Researcher: The target is a thioredoxin family protein from Aquibacillus, possibly just one domain of it: MREINVTQFEQVANQSLVFIFVHTPFCGTCKLARKMLETLEEVNDNYHFLTLNGAIAPTLLQQLKIKSVPCLLIIANGQVEQKIYSFESVTNIYHHLQSFTR

The starting design is a 63-residue minibinder: DDSEDEKIEIILEFFKIMDKAYLKFIEAREKNGDDDDDDEAYRDYEETIDEFIKEAVKLLKSL

Where do they meet?

Modeller: Binder helix 1 lies across target L32, M36, T39, L40 and V43, reaching the loop at E88 and S89 and the helix bearing V90, T91 and Y94. Helix 2 runs along the target from K31 to V43. All structures and binding effects here are computed predictions, not measurements.

Researcher: Take A41L with I53V, both in helix 2. Binder A41 has no steady target contact, while I53 rests on target T39, E42 and V43. What happens?

Modeller: The modelled interface improves, making this the running best. V53 keeps T39 and E42 but leaves V43, as does binder I11. L41 makes no steady contact. These contacts don't explain the gain, and neither replacement can be credited alone.

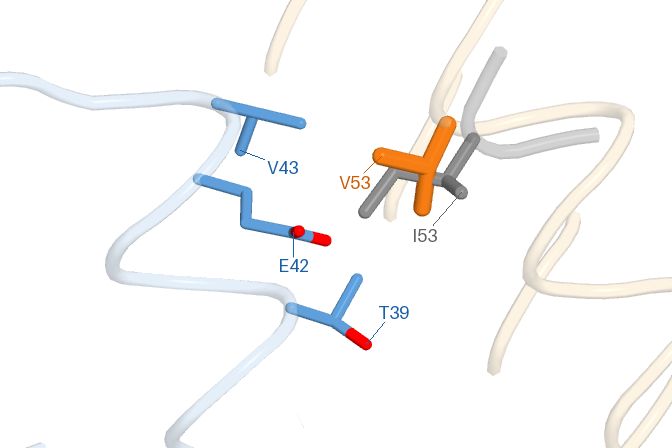
I53V beside target T39, E42 and V43, with the old side chain gray, the new one orange and target residues blue. These views use one predicted model apiece and draw its polar contacts as dashes; the discussion ignores those that don't recur across predictions.

Researcher: What about Y42E with L60V? In helix 2, Y42 lies against target K31 and L32, and L60 against V43.

Modeller: The modelled interface deteriorates sharply, with no reliable placement of the binder. Both replacements remove nonpolar surface, which may loosen the helix at two distant points.

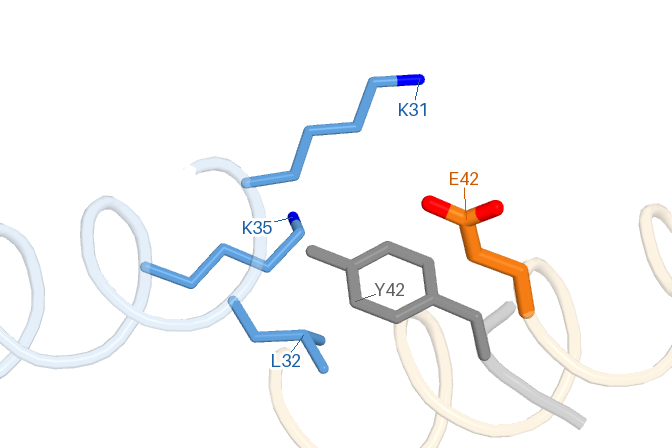
Y42E with target K31, L32 and K35.

Researcher: And L12M with D19R, in helix 1? L12 touches target Y94, while D19 hydrogen-bonds to S89, T91 and the V90 backbone.

Modeller: This variant is expected to reduce affinity greatly, and its position on the target is uncertain. Arginine is long and positive and cannot accept hydrogen bonds as aspartate does. That is a plausible cause, though M12 may contribute.

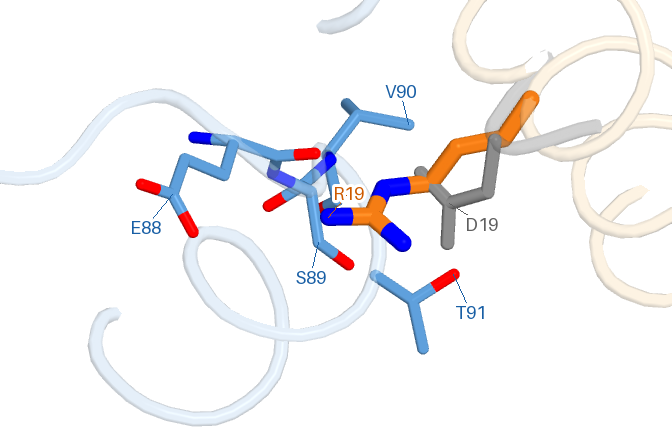
D19R, laid onto the earlier design's pose, with target E88, S89, V90 and T91.

Researcher: How does I8N with E46P fare? I8 in helix 1 grazes target Y94, and E46 in helix 2 grazes K35.

Modeller: The modelled interface deteriorates severely, and no trustworthy binding arrangement emerges. Proline lacks a backbone amide hydrogen and may disrupt helix 2, so this says little about asparagine at binder position 8.

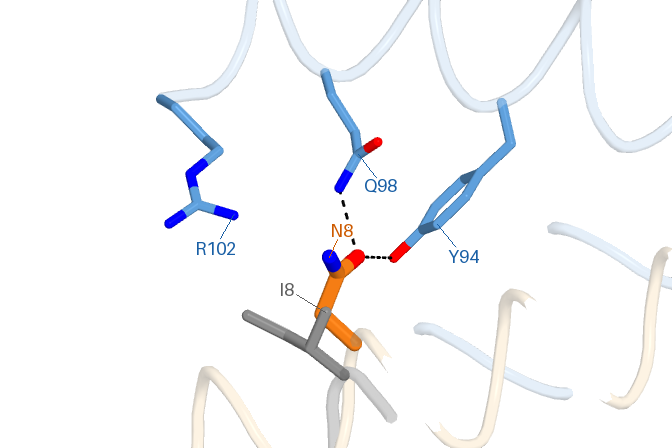
I8N with target Y94, Q98 and R102.

Researcher: Suppose I8, with its light touch on target Y94, takes the single replacement I8E?

Modeller: That is expected to enhance affinity, and it becomes the running best. E8 lies against Y94 and hydrogen-bonds to it and to target Q98. A carboxylate probably suits this polar edge because it can accept bonds from the tyrosine hydroxyl and glutamine amide.

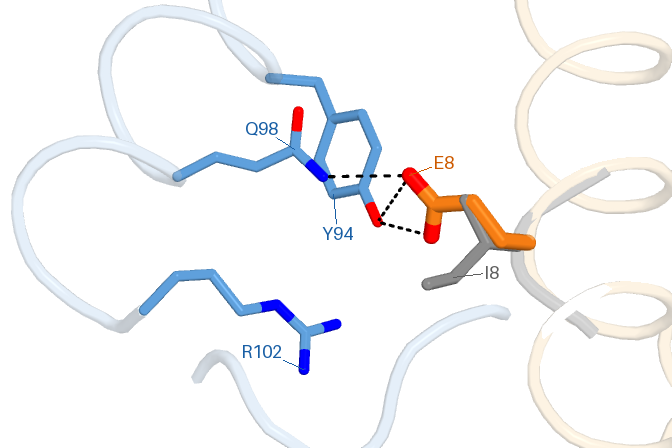
I8E with target Y94, Q98 and R102.

Researcher: What of V57R with K58R, in helix 2? V57 brushes target E42 and V43; K58 has no steady partner.

Modeller: The modelled interface improves, and both replacements carry forward. R57 lies along target E42 and hydrogen-bonds to its backbone, while R58 stays uninvolved. Binder V53 and A56 gain contact with V43, and F14 leaves T39 and V43. Arginine's reach to the backbone may help, but the pair isn't separated.

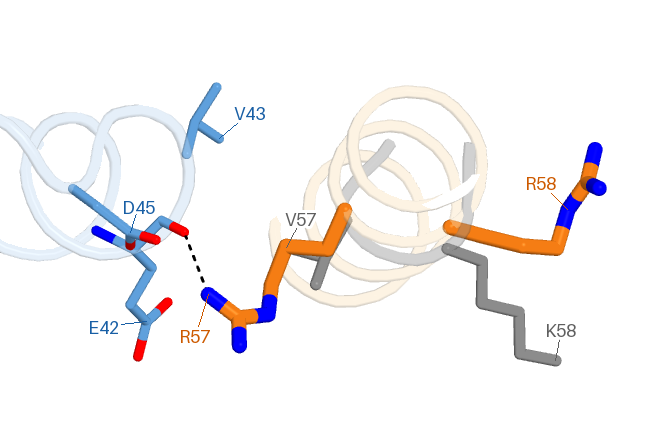
V57R and K58R with target E42, V43 and D45.

Researcher: Consider Y22I with L59E. Y22 in helix 1 covers target L32, M36 and E88; L59 in helix 2 has no steady target contact.

Modeller: A large reduction in affinity is expected. I22 keeps M36 and E88 but loses L32, and E59 finds no partner. Binder I11, V53 and A56 leave V43, although F14 regains T39 and V43 and Y42 bonds to the target G28 backbone. Isoleucine may cover this patch less well than a broad ring.

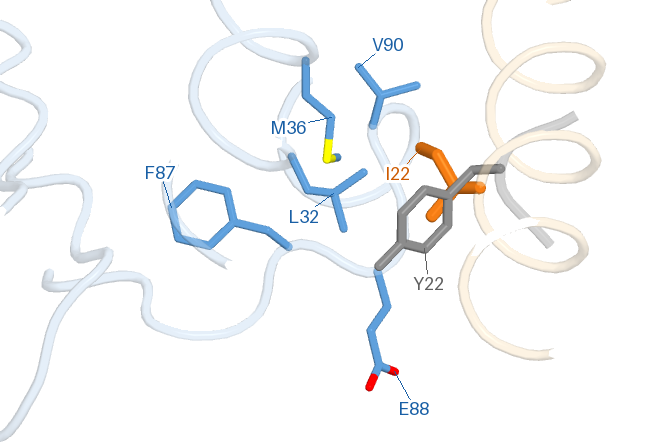
Y22I with target L32, M36, F87, E88 and V90.

Researcher: And Y22I paired instead with Y42F, where the old Y42 rests on target K31 and L32?

Modeller: The modelled interface deteriorates markedly again. Both new residues keep their predecessors' partners, and binder I26 reaches L32, but F15 loses T91, and V53 and A56 lose V43. Two poor variants share I22, which casts suspicion on it without isolating it.

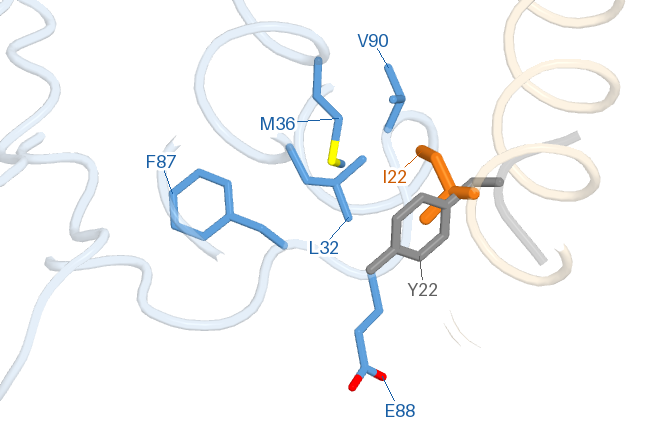
Y22I with target L32, M36, F87, E88 and V90.

Researcher: How about F15I with Y42W? F15 in helix 1 sits among target L40, V43, V90, T91 and Y94, and Y42 on K31 and L32.

Modeller: Affinity is expected to fall steeply. I15 no longer reaches V43, and binder D19 loses its hydrogen bond to S89. W42 keeps the old partners and adds K35. Isoleucine may underfill the largely nonpolar hollow, or tryptophan's bulk may shift the binder.

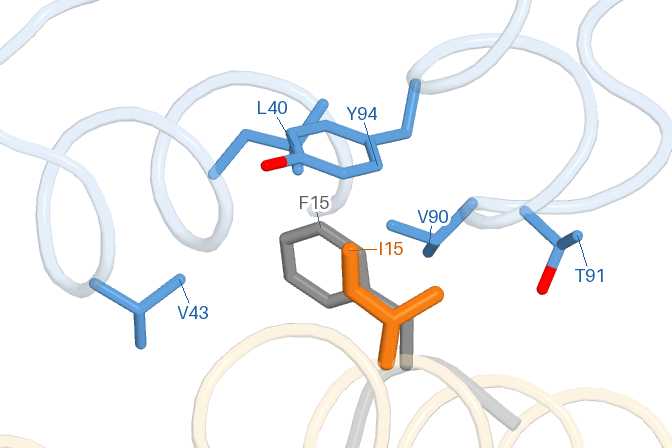
F15I with target L40, V43, V90, T91 and Y94.

Researcher: What follows from E8L with R57H? Binder E8 hydrogen-bonds to target Y94 and Q98, and R57 lies along E42, bonding to its backbone.

Modeller: The modelled interface deteriorates greatly. L8 touches Y94 but cannot form those hydrogen bonds. H57 keeps the backbone bond without the side-on contact, and binder I11 loses V43, N44 and Y94. The damage fits the earlier benefit of E8, though either replacement could contribute.

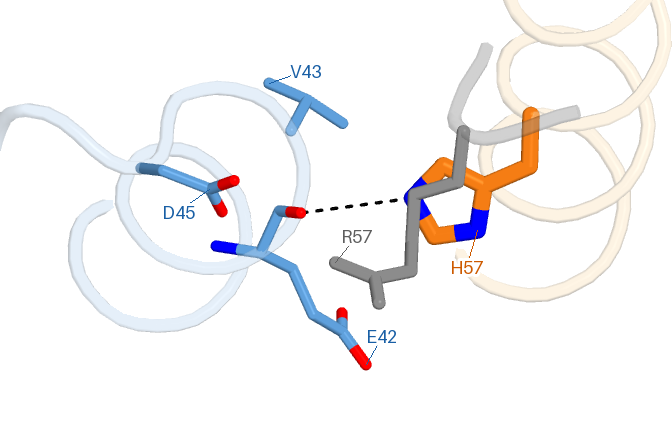
R57H with target E42, V43 and D45.

Researcher: And D50A alone? In helix 2, D50 forms a salt bridge with target K35.

Modeller: It is expected to reduce affinity. A50 has no steady contact, while binder V53 loses T39 and A56 loses V43. The charge pair probably helps hold helix 2 against the target.

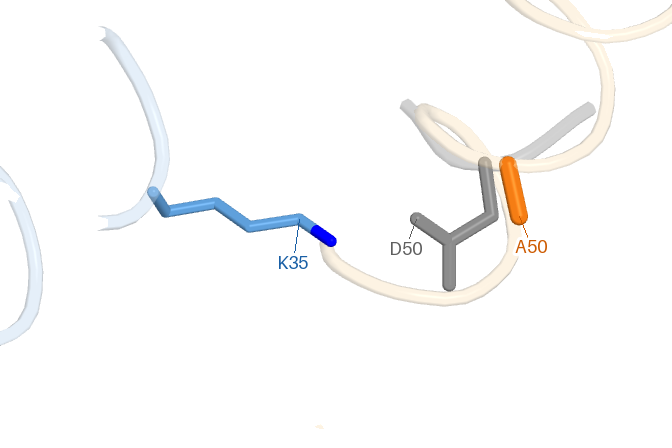
D50A with target K35.

Researcher: What does M18S do? In the running best, M18 in helix 1 touches target T39.

Modeller: The modelled interface is about as good as before, and M18 stays. S18 only skims T39 and V90, and binder V53 loses T39. Methionine's bulk apparently adds little here.

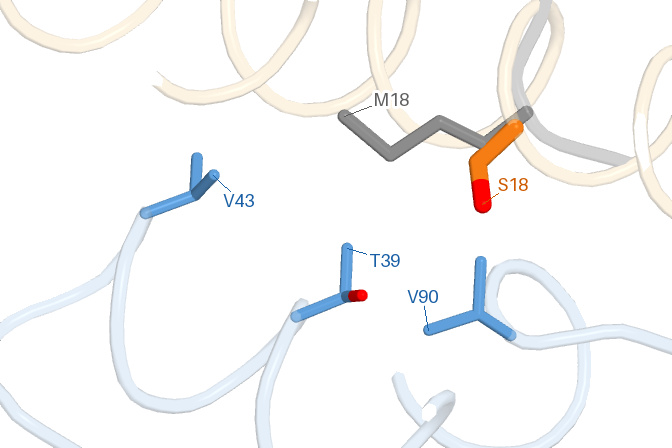
M18S with target T39, V43 and V90.

Researcher: Take L12F with E46K. Binder L12 rests on target Y94, and E46 lightly touches K35.

Modeller: The modelled interface improves, giving a new running best. F12 spreads over T91, Y94 and Q98, and the backbones of binder F15 and K16 gain hydrogen bonds to T91, while L60 leaves V43. K46 puts a positive charge near K35, normally unfavorable. The ring's wider coverage is thus the likelier benefit, though it isn't isolated.

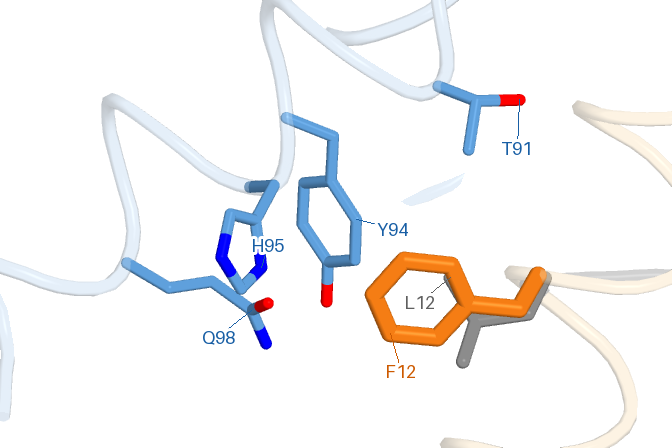
L12F with target T91, Y94, H95 and Q98.

Researcher: What about S3L with I11T, in helix 1? S3 has no steady contact; I11 touches target V43, N44 and Y94.

Modeller: Expected affinity is essentially unchanged, so neither is kept. L3 makes no steady contact, and T11 retains only Y94. The other contacts of I11 seem dispensable in this setting.

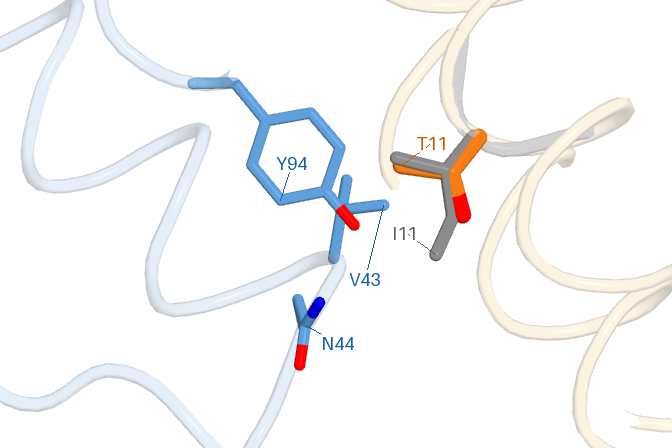
I11T with target V43, N44 and Y94.

Researcher: And R29A with Y42F? R29 in helix 1 grazes target L32, and Y42 lies on K31 and L32.

Modeller: This is expected to reduce affinity substantially. A29 loses its contact, F42 keeps both partners, and binder K46 now rests on K35. Farther away, binder F15 stops packing against T91 and K16 loses its bond to it. The tyrosine hydroxyl may matter, but the local contacts don't show why.

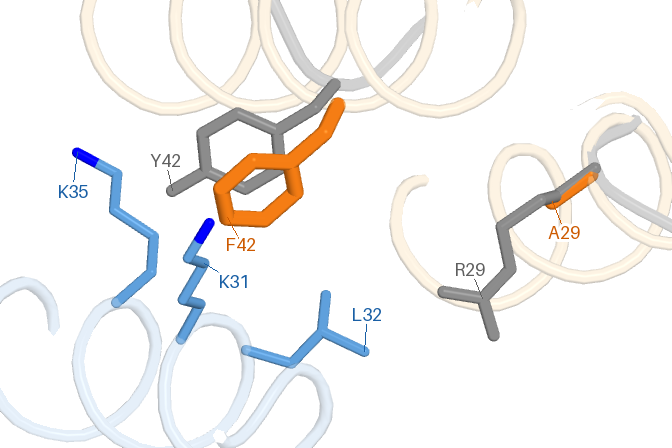
Y42F and R29A with target K31, L32 and K35.

Researcher: How does E8M with Y42M fare? Binder E8 bonds to target Y94 and Q98, while Y42 covers K31 and L32.

Modeller: The modelled interface deteriorates drastically, leaving no dependable pose. Methionine offers neither the carboxylate nor the flat ring, so both ends of the interface may suffer.

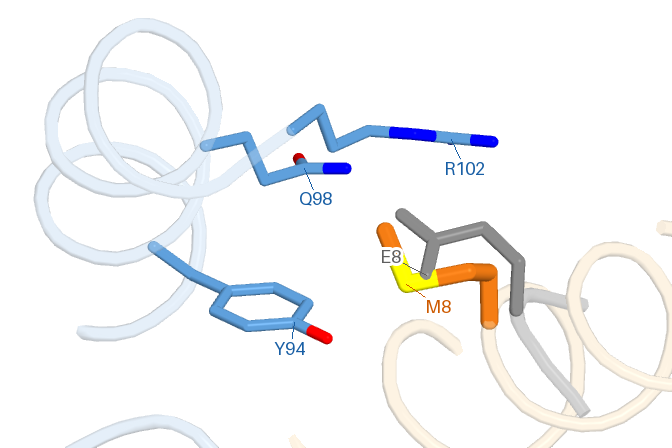
E8M with target Y94, Q98 and R102.

Researcher: Which design comes out best overall?

Modeller: The one carrying I8E, L12F, A41L, E46K, I53V, V57R and K58R. Its interface is confidently predicted and far better than the starting one. Its sequence is: DDSEDEKEEIIFEFFKIMDKAYLKFIEAREKNGDDDDDDELYRDYKETIDEFVKEARRLLKSL

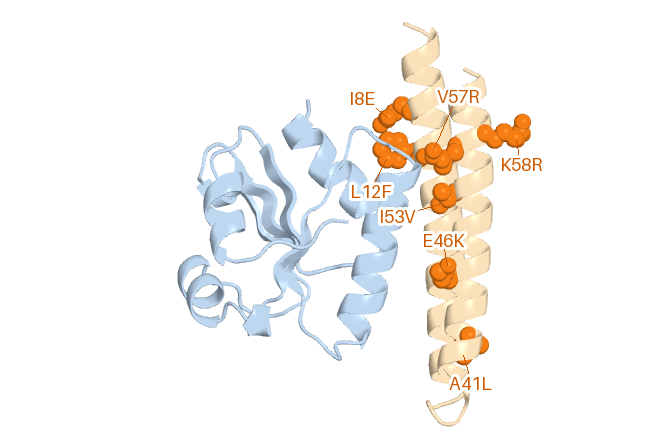
The whole final complex, with the target pale blue, the binder pale orange and side chains that differ from the start as orange spheres.

Researcher: So what does this target want from a binder?

Modeller: The predictions favor a nonpolar center with well-placed polar partners around it. The clearest evidence, from single replacements, supports glutamate at binder position 8 facing target Y94 and Q98, and aspartate at 50 facing K35.

Paired replacements suggest, less firmly, aromatic rings at binder 12 over target T91 and Y94, at 15 between V43 and V90, and at 22 over L32 and M36. They also favor tyrosine at 42 against K31 and L32, aspartate at 19 for S89 and T91, and arginine at 57 along E42. Binder positions 11 and 18 appear to tolerate smaller polar residues.

The predictions argue against shrinking the rings, removing the carboxylates at 8, 19 or 50, or putting proline inside a helix. Every variant replacing binder Y42 fares much worse, even with another aromatic residue, although each carries a second change.